# Antibody Fv variants against a DUF4156 domain-containing protein

The target was a DUF4156 domain-containing protein from Alphaproteobacteria.

Target sequence: MSKPPMRPLRSLARAALVVLALSLGGCSRDYFFEGNEYSNPMTVNRIKDLYRARDTCLAKNAVASDTSNSDVASIARAVALSCGAETDRLITATNVDRDPKVTLAIRNDTDQRATLYVMRAQR

Starting Fv, numbered sequentially along each chain: VH: QVQLVQSGAEVKKPGASVKVSCKAFGYTFTKFYMHWVRQAPGQGLEWVGWINPDSGTTNYAQKFQGRVTMTRDTSISTAYMELSRLRSDDTAVYYCAREIRHSRYLDIWGQGTMVTVSS VL: DIQMTQSPSSVSASVGDRVTIACRASESIFNDLNWYQQRPGKAPQLLIYAASSLASGVPSRFSGSGSGTDFTLTINSLQPEDFATYYCQQGDRLPRTFGGGTKLEIK

Predicted complex (target, then binder):
């Protein structure tokens, strides 16, 4: 399962359009990574590395989490908060113009990825 | 053809306000940030601020905070910059310039609007 | 705020010459450095972005290099239309800041 598109929910995987994004660079982009609008490959690669660092942190903390007393959403939020430093570095590098829509998009994406990793860890 | 067309030259007295317009042609106005940059006679370029035309969110250089207001009217693809409490050192050419979202550079510039502040 | 320092402030050169202009940032801006050309009485025009990428329609005699804090614009085989003022500008953060400009004059 090297580089699947973004993983749909198991029950909706077949009905959902195959998400074309790859694992690290394939997260739902805020409007930063929609096609070829970026023209600076170094910036794109730096941002991709920061997404990977955030996702690595999320996956690690999701595996370490104690699920015995909490629902998935609560655990995912705690996991996302544990990776605040990685997320903040990502926001700083991505959101050079300090547009709050961009910050919100990255925070929402972080919560969504945290939920995914928590669900996978609970299997 | 992508272009930005600005309103004409303005002569103002100290203490007045000026509002410069920048009309966008040939592209989807709300998908690009609009920046304002000024140039005093014989001087370099100074960033004033930007607006996201989709949301109306703005960011201003600290020097202009409290005196500048950037707005837009998306129905006519036009951005505006209003500078109040004018002083003689506000005399400059004011440019609008487009940023392709997330590109970090200004690819298309308006022709400039000369604002002269004198008694 | 990131201070951008250009040198020289002016340079005299002849058609056919090779000219190099330097730009330094007060701290690392990675490669988020742009160059603009401004001809007398005209708006600036984007020349180079991302330190080394030519904007659309820019002749190949223009080139840019550098990363971190030190950047260079090079013009090979100057043409009459290249006599203008050149500005570097960092795109890494707000406020956007420009170098003081380099005026390229005919000798």
């Amino acid at each position: 399962m090297s580089k699947p598109p973004m993983r749909p929910l198991r029950s909706l995987a077949r009905a959902a359009l195959v998400v074309l994004a790859l694992s690290l660079g394939g997260c739902s982009r805020d409007y930063f990574f929609e096609g070829n609008e970026y023209s600076n490959p170094m910036t794109v690669n730096r941002i991709k590395d920061l997404y990977r660092a955030r996702d690595t942190c999320l996956a690690k903390n999701a595996v370490a989490s104690d699920t015995s007393n909490s629902d998935v959403a609560s655990i995912a939020r705690a996991v996302a908060l544990s990776c605040g430093a990685e997320t903040d570095r990502l926001i700083t590098a991505t959101n050079v113009d300090r547009d709050p829509k961009v910050t919100l998009a990255i925070r929402n994406d972080t919560d969504q990825r945290a939920t995914l990793y928590v669900m996978r860890a609970q299997r | 053809q992508v272009q930005l067309v600005q309103s004409g030259a303005e002569v103002k007295k100290p203490g007045a306000s000026v509002k410069v317009s920048c009309k966008a042609f040939g592209y989807t106005f709300t998908k690009f940030y609009m920046h304002w940059v000024r140039q005093a006679p014989g001087q370099g370029l100074e960033w004033v601020g930007w607006i996201n035309p989709d949301s109306g969110t703005t960011n201003y250089a600290q020097k202009f905070q409290g005196r500048v207001t950037m707005t837009r009217d998306t129905s006519i693809s036009t951005a505006y910059m209003e500078l109040s409490r004018l002083r003689s050192d506000d005399t400059a050419v004011y440019y609008c310039a487009r940023e392709i979202r997330h590109s970090r550079y200004l690819d298309i510039w308006g022709q400039g609007t000369m604002v002269t502040v004198s008694s | 705020d990131i201070q951008m320092t250009q040198s020289p402030s002016s340079v005299s050169a002849s058609v056919g010459d090779r000219v190099t202009i330097a730009c330094r940032a007060s701290e690392s801006i990675f490669n988020d450095l742009n160059w603009y050309q401004q001809r007398p009485g005209k708006a600036p025009q984007l020349l180079i972005y991302a330190a080394s990428s030519l904007a659309s329609g820019v002749p190949s005699r223009f080139s840019g290099s550098g990363s971190g804090t030190d950047f260079t614009l090079t013009i090979n085989s100057l043409q009459p239309e290249d006599f203008a003022t050149y500005y570097c500008q960092q795109g890494d953060r707000l406020p956007r800041t420009f170098g003081g400009g380099t005026k390229l004059e005919i000798k």

Every structure and binding outcome described here was computed, not measured.

## VH H102T and VL N31D

Against the target, VH H102T with VL N31D made for a worse predicted binder. VH H102 had rested against target Y31 and F32, while VL N31 had hydrogen-bonded to target N40 and touched M42. The variant could not be placed reliably, leaving its contacts and each replacement's share of the loss unknown. The starting Fv remained the working design.

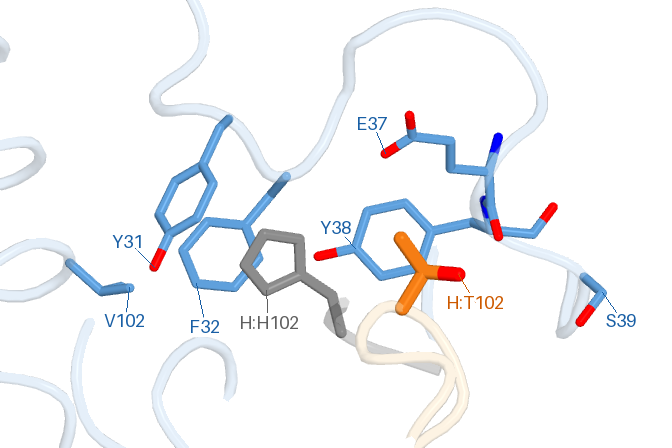
VH H102T overlaid on the earlier pose, with the old side chain gray, the new one orange, and target residues including Y31 and F32 blue. Dashes in these pictures mark polar contacts in a single prediction; the text counts only contacts that most of the models share.

## VH H102G

VH H102G read as a probable loss in predicted affinity. No dependable pose emerged, but glycine had no side chain to replace the histidine ring against target Y31 and F32. It may also have loosened CDR-H3. Histidine stayed.

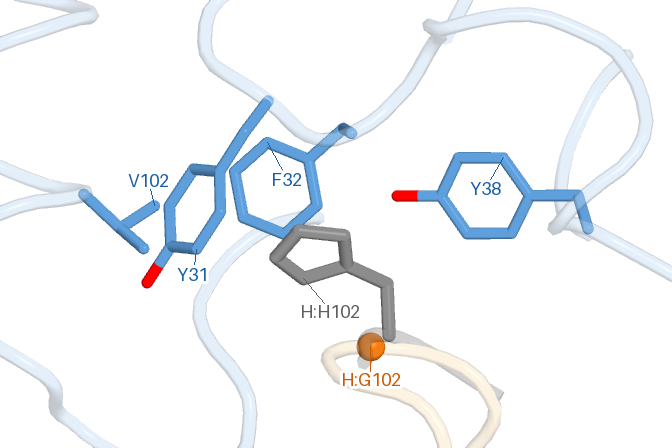
VH H102G overlaid on the earlier pose, near target Y31, F32 and Y38.

## VH R104M and VL D32E

Scoring VH R104M with VL D32E suggested poorer binding. VH R104 had hydrogen-bonded to the backbone of target A93 and leaned on V96, despite lying near the positive target R46. VL D32 had formed a salt bridge with that same R46. Methionine could not donate arginine's hydrogen bond, a possible cost, but the pose was uncertain and neither replacement was isolated. The pair was dropped.

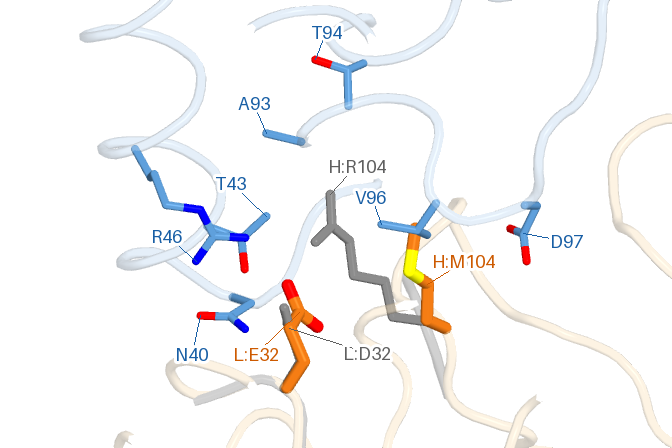
VH R104M and VL D32E overlaid on the earlier pose, near target N40, T43, R46, A93 and V96.

## VL F30N

Once VL F30N was introduced, the Fv became a weaker predicted binder. The CDR-L1 phenylalanine had lain against target R46. The new geometry was unresolved, but a small, neutral amide plausibly gave up that packing without offering the arginine much in return. Phenylalanine was retained.

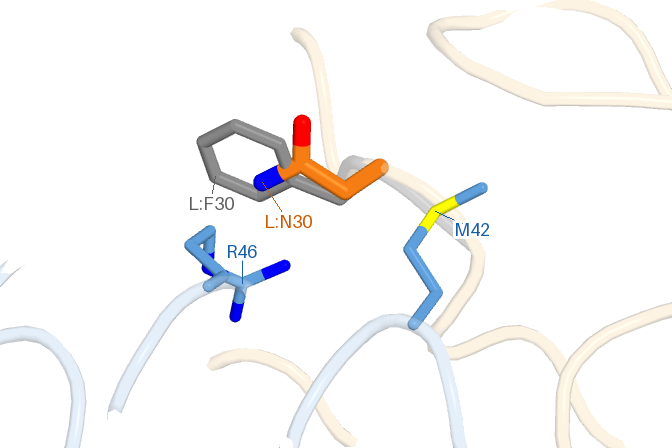
VL F30N overlaid on the earlier pose, beside target M42 and R46.

## VH R101K

Following VH R101K, the modelled complex was less stable. In CDR-H3, the arginine had packed against target Y31 and formed a salt bridge with E34. Lysine preserved the charge, so arginine's reach or flat guanidinium group may have mattered, although no trustworthy pose confirmed this. The working design stood.

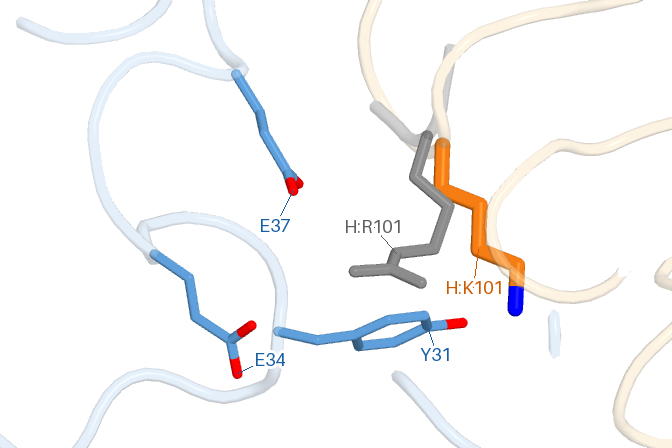
VH R101K overlaid on the earlier pose, near target Y31, E34 and E37.

## VH H102N and VL D32E

With VH H102N and VL D32E included, the Fv was predicted to outbind the working design by a wide margin. VH N102 only grazed target Y31, F32 and T94, where histidine had packed against the aromatic pair. VL E32 exchanged aspartate's salt bridge with target R46 for hydrogen bonds to N40 and T43. Glutamate's extra methylene may have brought these polar partners within reach, but this variant alone could not divide the credit. Both replacements entered the working design.

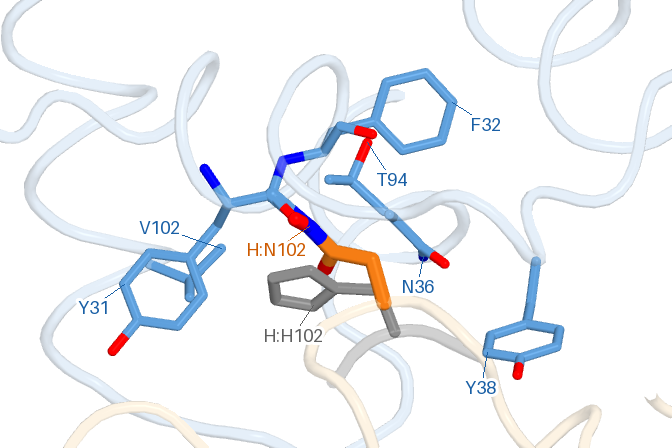
VH H102N among target Y31, F32, Y38 and T94.

## VH E99Y

VH E99Y made for a better predicted binder. The CDR-H3 glutamate had placed a negative charge near target D97, whereas tyrosine hydrogen-bonded to D97 and packed against it. Turning a repulsion into a favorable contact probably explained the gain. Nearby, VH R101 gained a hydrogen bond to the backbone of target T94 and contact with V102. The replacement was carried forward.

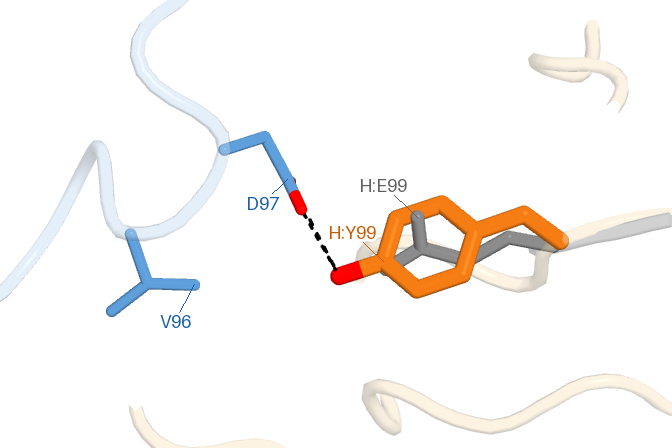
VH E99Y beside target V96 and D97, with the previous binder overlaid on the new pose.

## VH Y99H and VL A50S

VH Y99H with VL A50S probably made no real difference to predicted affinity. VH H99 scarcely reached target D97, and VH R101 lost its contacts with target T94 and V102. In CDR-L2, VL S50 kept alanine's packing against target N40 and added a hydrogen bond to it. A loss and a gain may have cancelled. Neither replacement was kept.

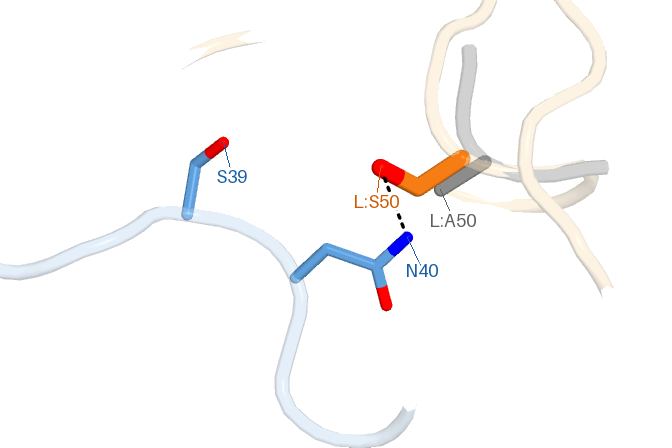
VL A50S beside target S39 and N40.

## VH N102H

Scoring VH N102H suggested better binding. In the working design, the asparagine by then lay against target E37 and Y38, with a main-chain hydrogen bond to the backbone of S39. Histidine preserved these and also reached target F33, plausibly through its broader ring. VH D54 gained a hydrogen bond to target Y31, and VH R101 traded its bond to target T94 for packing against F33.

Histidine was restored in the working design. Its advantage implied that VL D32E had driven the earlier paired gain, although the surroundings had since changed.

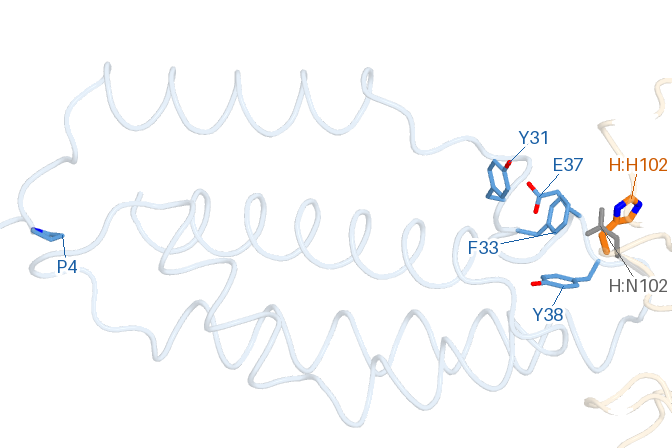
VH N102H among target Y31, F33, E37 and Y38.

## VH T57H and VL E32W

Once VH T57H and VL E32W were introduced, predicted binding became far weaker. In CDR-H2, VH H57 touched target P100 as threonine had. VL W32 pressed against target N40 and T43, keeping a hydrogen bond to T43 but losing the one to N40. Elsewhere, VH D54 switched from target Y31 to a salt bridge with K101, and VH R101 left target F33. A bulky indole may have suited the polar site poorly, though the VH replacement could also have contributed. Both were discarded.

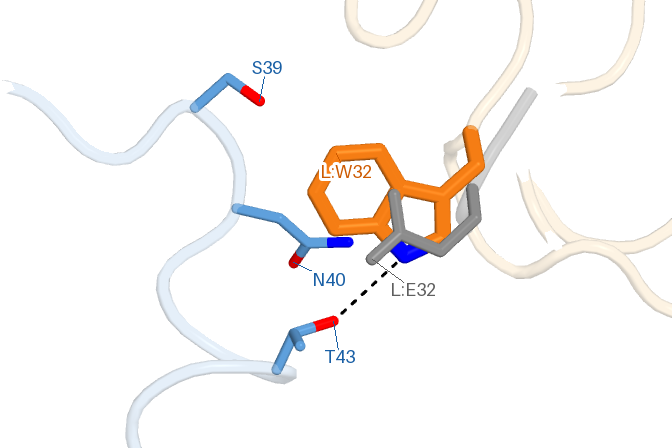
VL E32W beside target S39, N40 and T43.

## VH S103F and VL L94I

Following VH S103F and VL L94I, the modelled complex was much less stable. VH F103 lay against target S39 but could not reproduce serine's hydrogen bond to it. In CDR-L3, VL I94 contacted target D97 and R98, as leucine had. VH D54 and S55 also lost hold of target Y31 and K101, respectively. The missing bond, the added bulk or isoleucine's different branching could each have disturbed the fit. The working design was unchanged.

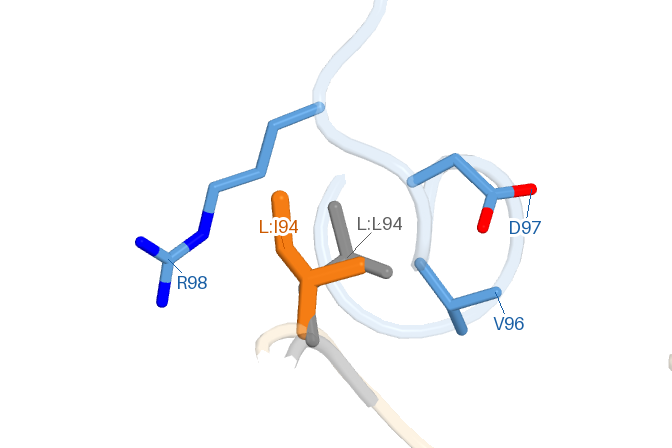
VL L94I beside target V96, D97 and R98.

## VH Y99R and VL F30Y

With VH Y99R and VL F30Y included, the Fv was expected to underperform the working design. VH R99 formed a salt bridge with target D97 in place of tyrosine's hydrogen bond and packing. However, VH Y33 no longer packed against D97, and VH H102 and S103 lost their bonds to target S39. VL Y30 kept contact with target R46 but lost M42. The new charge pair apparently did not cover these losses, and neither replacement was adopted.

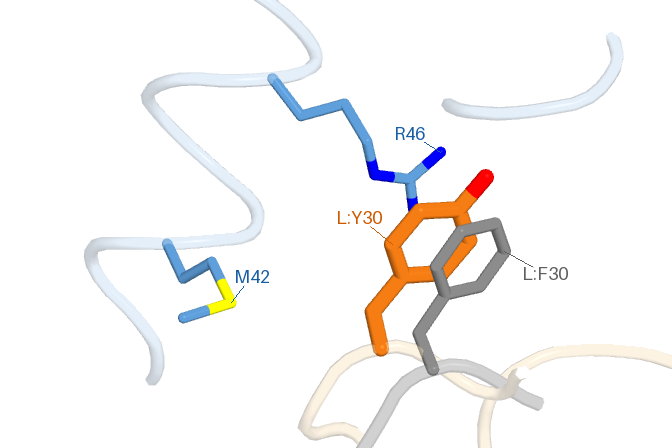
VL F30Y beside target M42 and R46.

## VL D92S

VL D92S made for a worse predicted binder. The CDR-L3 aspartate had only brushed target R46 and V96, and serine brushed V96 alone. VH H102 also lost contact with target E37. Such light contacts explained little, though longer-range attraction to target R46 may have been lost. Aspartate stayed.

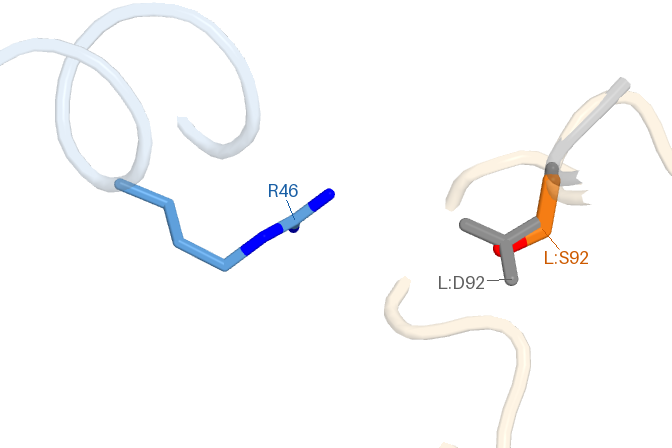
VL D92S near target R46.

## VL F30D

VL F30D read as probably no real change in predicted affinity. Phenylalanine's packing against target M42 and R46 gave way to a salt bridge with R46. Charge seemed to compensate for the missing ring, which neutral asparagine had not managed in the starting Fv. The working design kept phenylalanine.

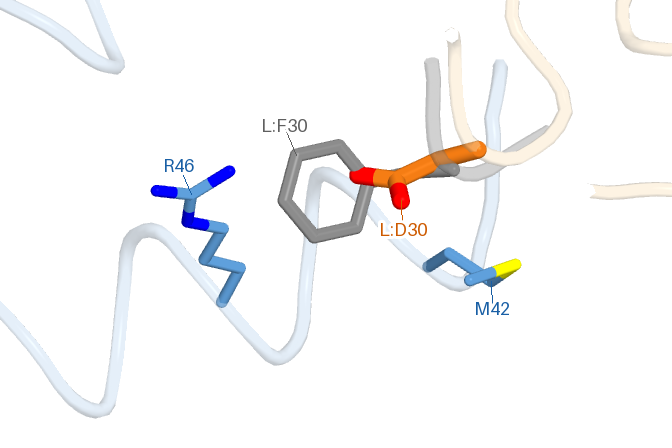
VL F30D beside target M42 and R46.

## VH R104I

Scoring VH R104I suggested poorer binding. Isoleucine removed the positive charge near target R46, but it lost the hydrogen bond to the A93 backbone and hardly reached V96. Arginine's length and hydrogen bonding apparently outweighed the repulsion, consistent with the earlier variant containing methionine. Arginine was retained.

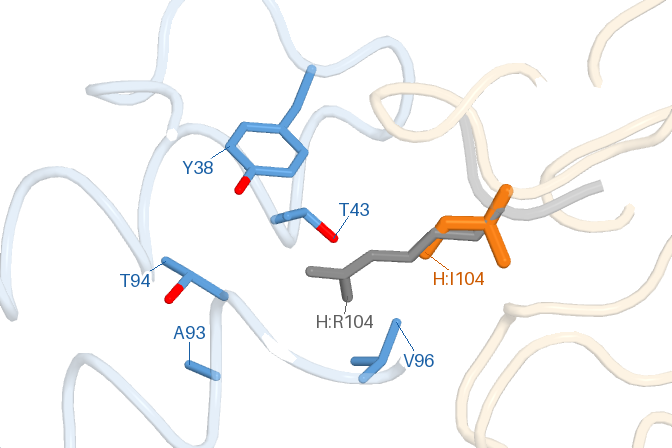
VH R104I near target A93, T94 and V96.

## The final design

The best design carried VH E99Y and VL D32E, with VH H102 back to its starting identity. It was predicted to bind far better than the starting Fv, and its interface was modelled with moderate confidence.

Final Fv: VH: QVQLVQSGAEVKKPGASVKVSCKAFGYTFTKFYMHWVRQAPGQGLEWVGWINPDSGTTNYAQKFQGRVTMTRDTSISTAYMELSRLRSDDTAVYYCARYIRHSRYLDIWGQGTMVTVSS VL: DIQMTQSPSSVSASVGDRVTIACRASESIFNELNWYQQRPGKAPQLLIYAASSLASGVPSRFSGSGSGTDFTLTINSLQPEDFATYYCQQGDRLPRTFGGGTKLEIK

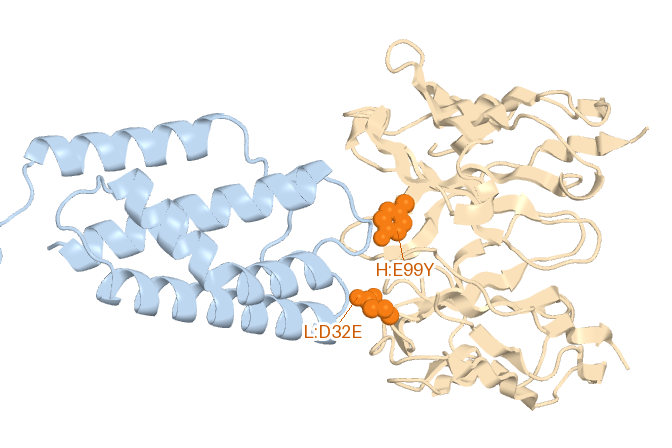
The final complex, with the target pale blue, the Fv pale orange, and the VH E99Y and VL D32E side chains as orange spheres.

## What this target wanted from a binder

The predictions favored aromatic and hydrogen-bonding side chains around the acidic target residues D97 and D99. VH Y33, W50, N52 and Y99 supplied these, and VL R96 added a salt bridge. At target N40 and T43, they favored glutamate at VL 32, alongside VL N31.

In CDR-H3, the preferred residues were arginines at VH 101 and 104 to reach the target backbone, histidine at VH 102 against target F33 and Y38, and probably serine at VH 103 for target S39. Near target R46, VL 30 accepted phenylalanine or aspartate, and VL 92 did better with aspartate than serine.

The predictions argued against an acid at VH 99, lysine at VH 101, glycine at VH 102, asparagine at VL 30 and a hydrophobic residue at VH 104. Bulky aromatics at VL 32 and VH 103 accompanied the largest predicted losses, though each was tested only alongside another replacement.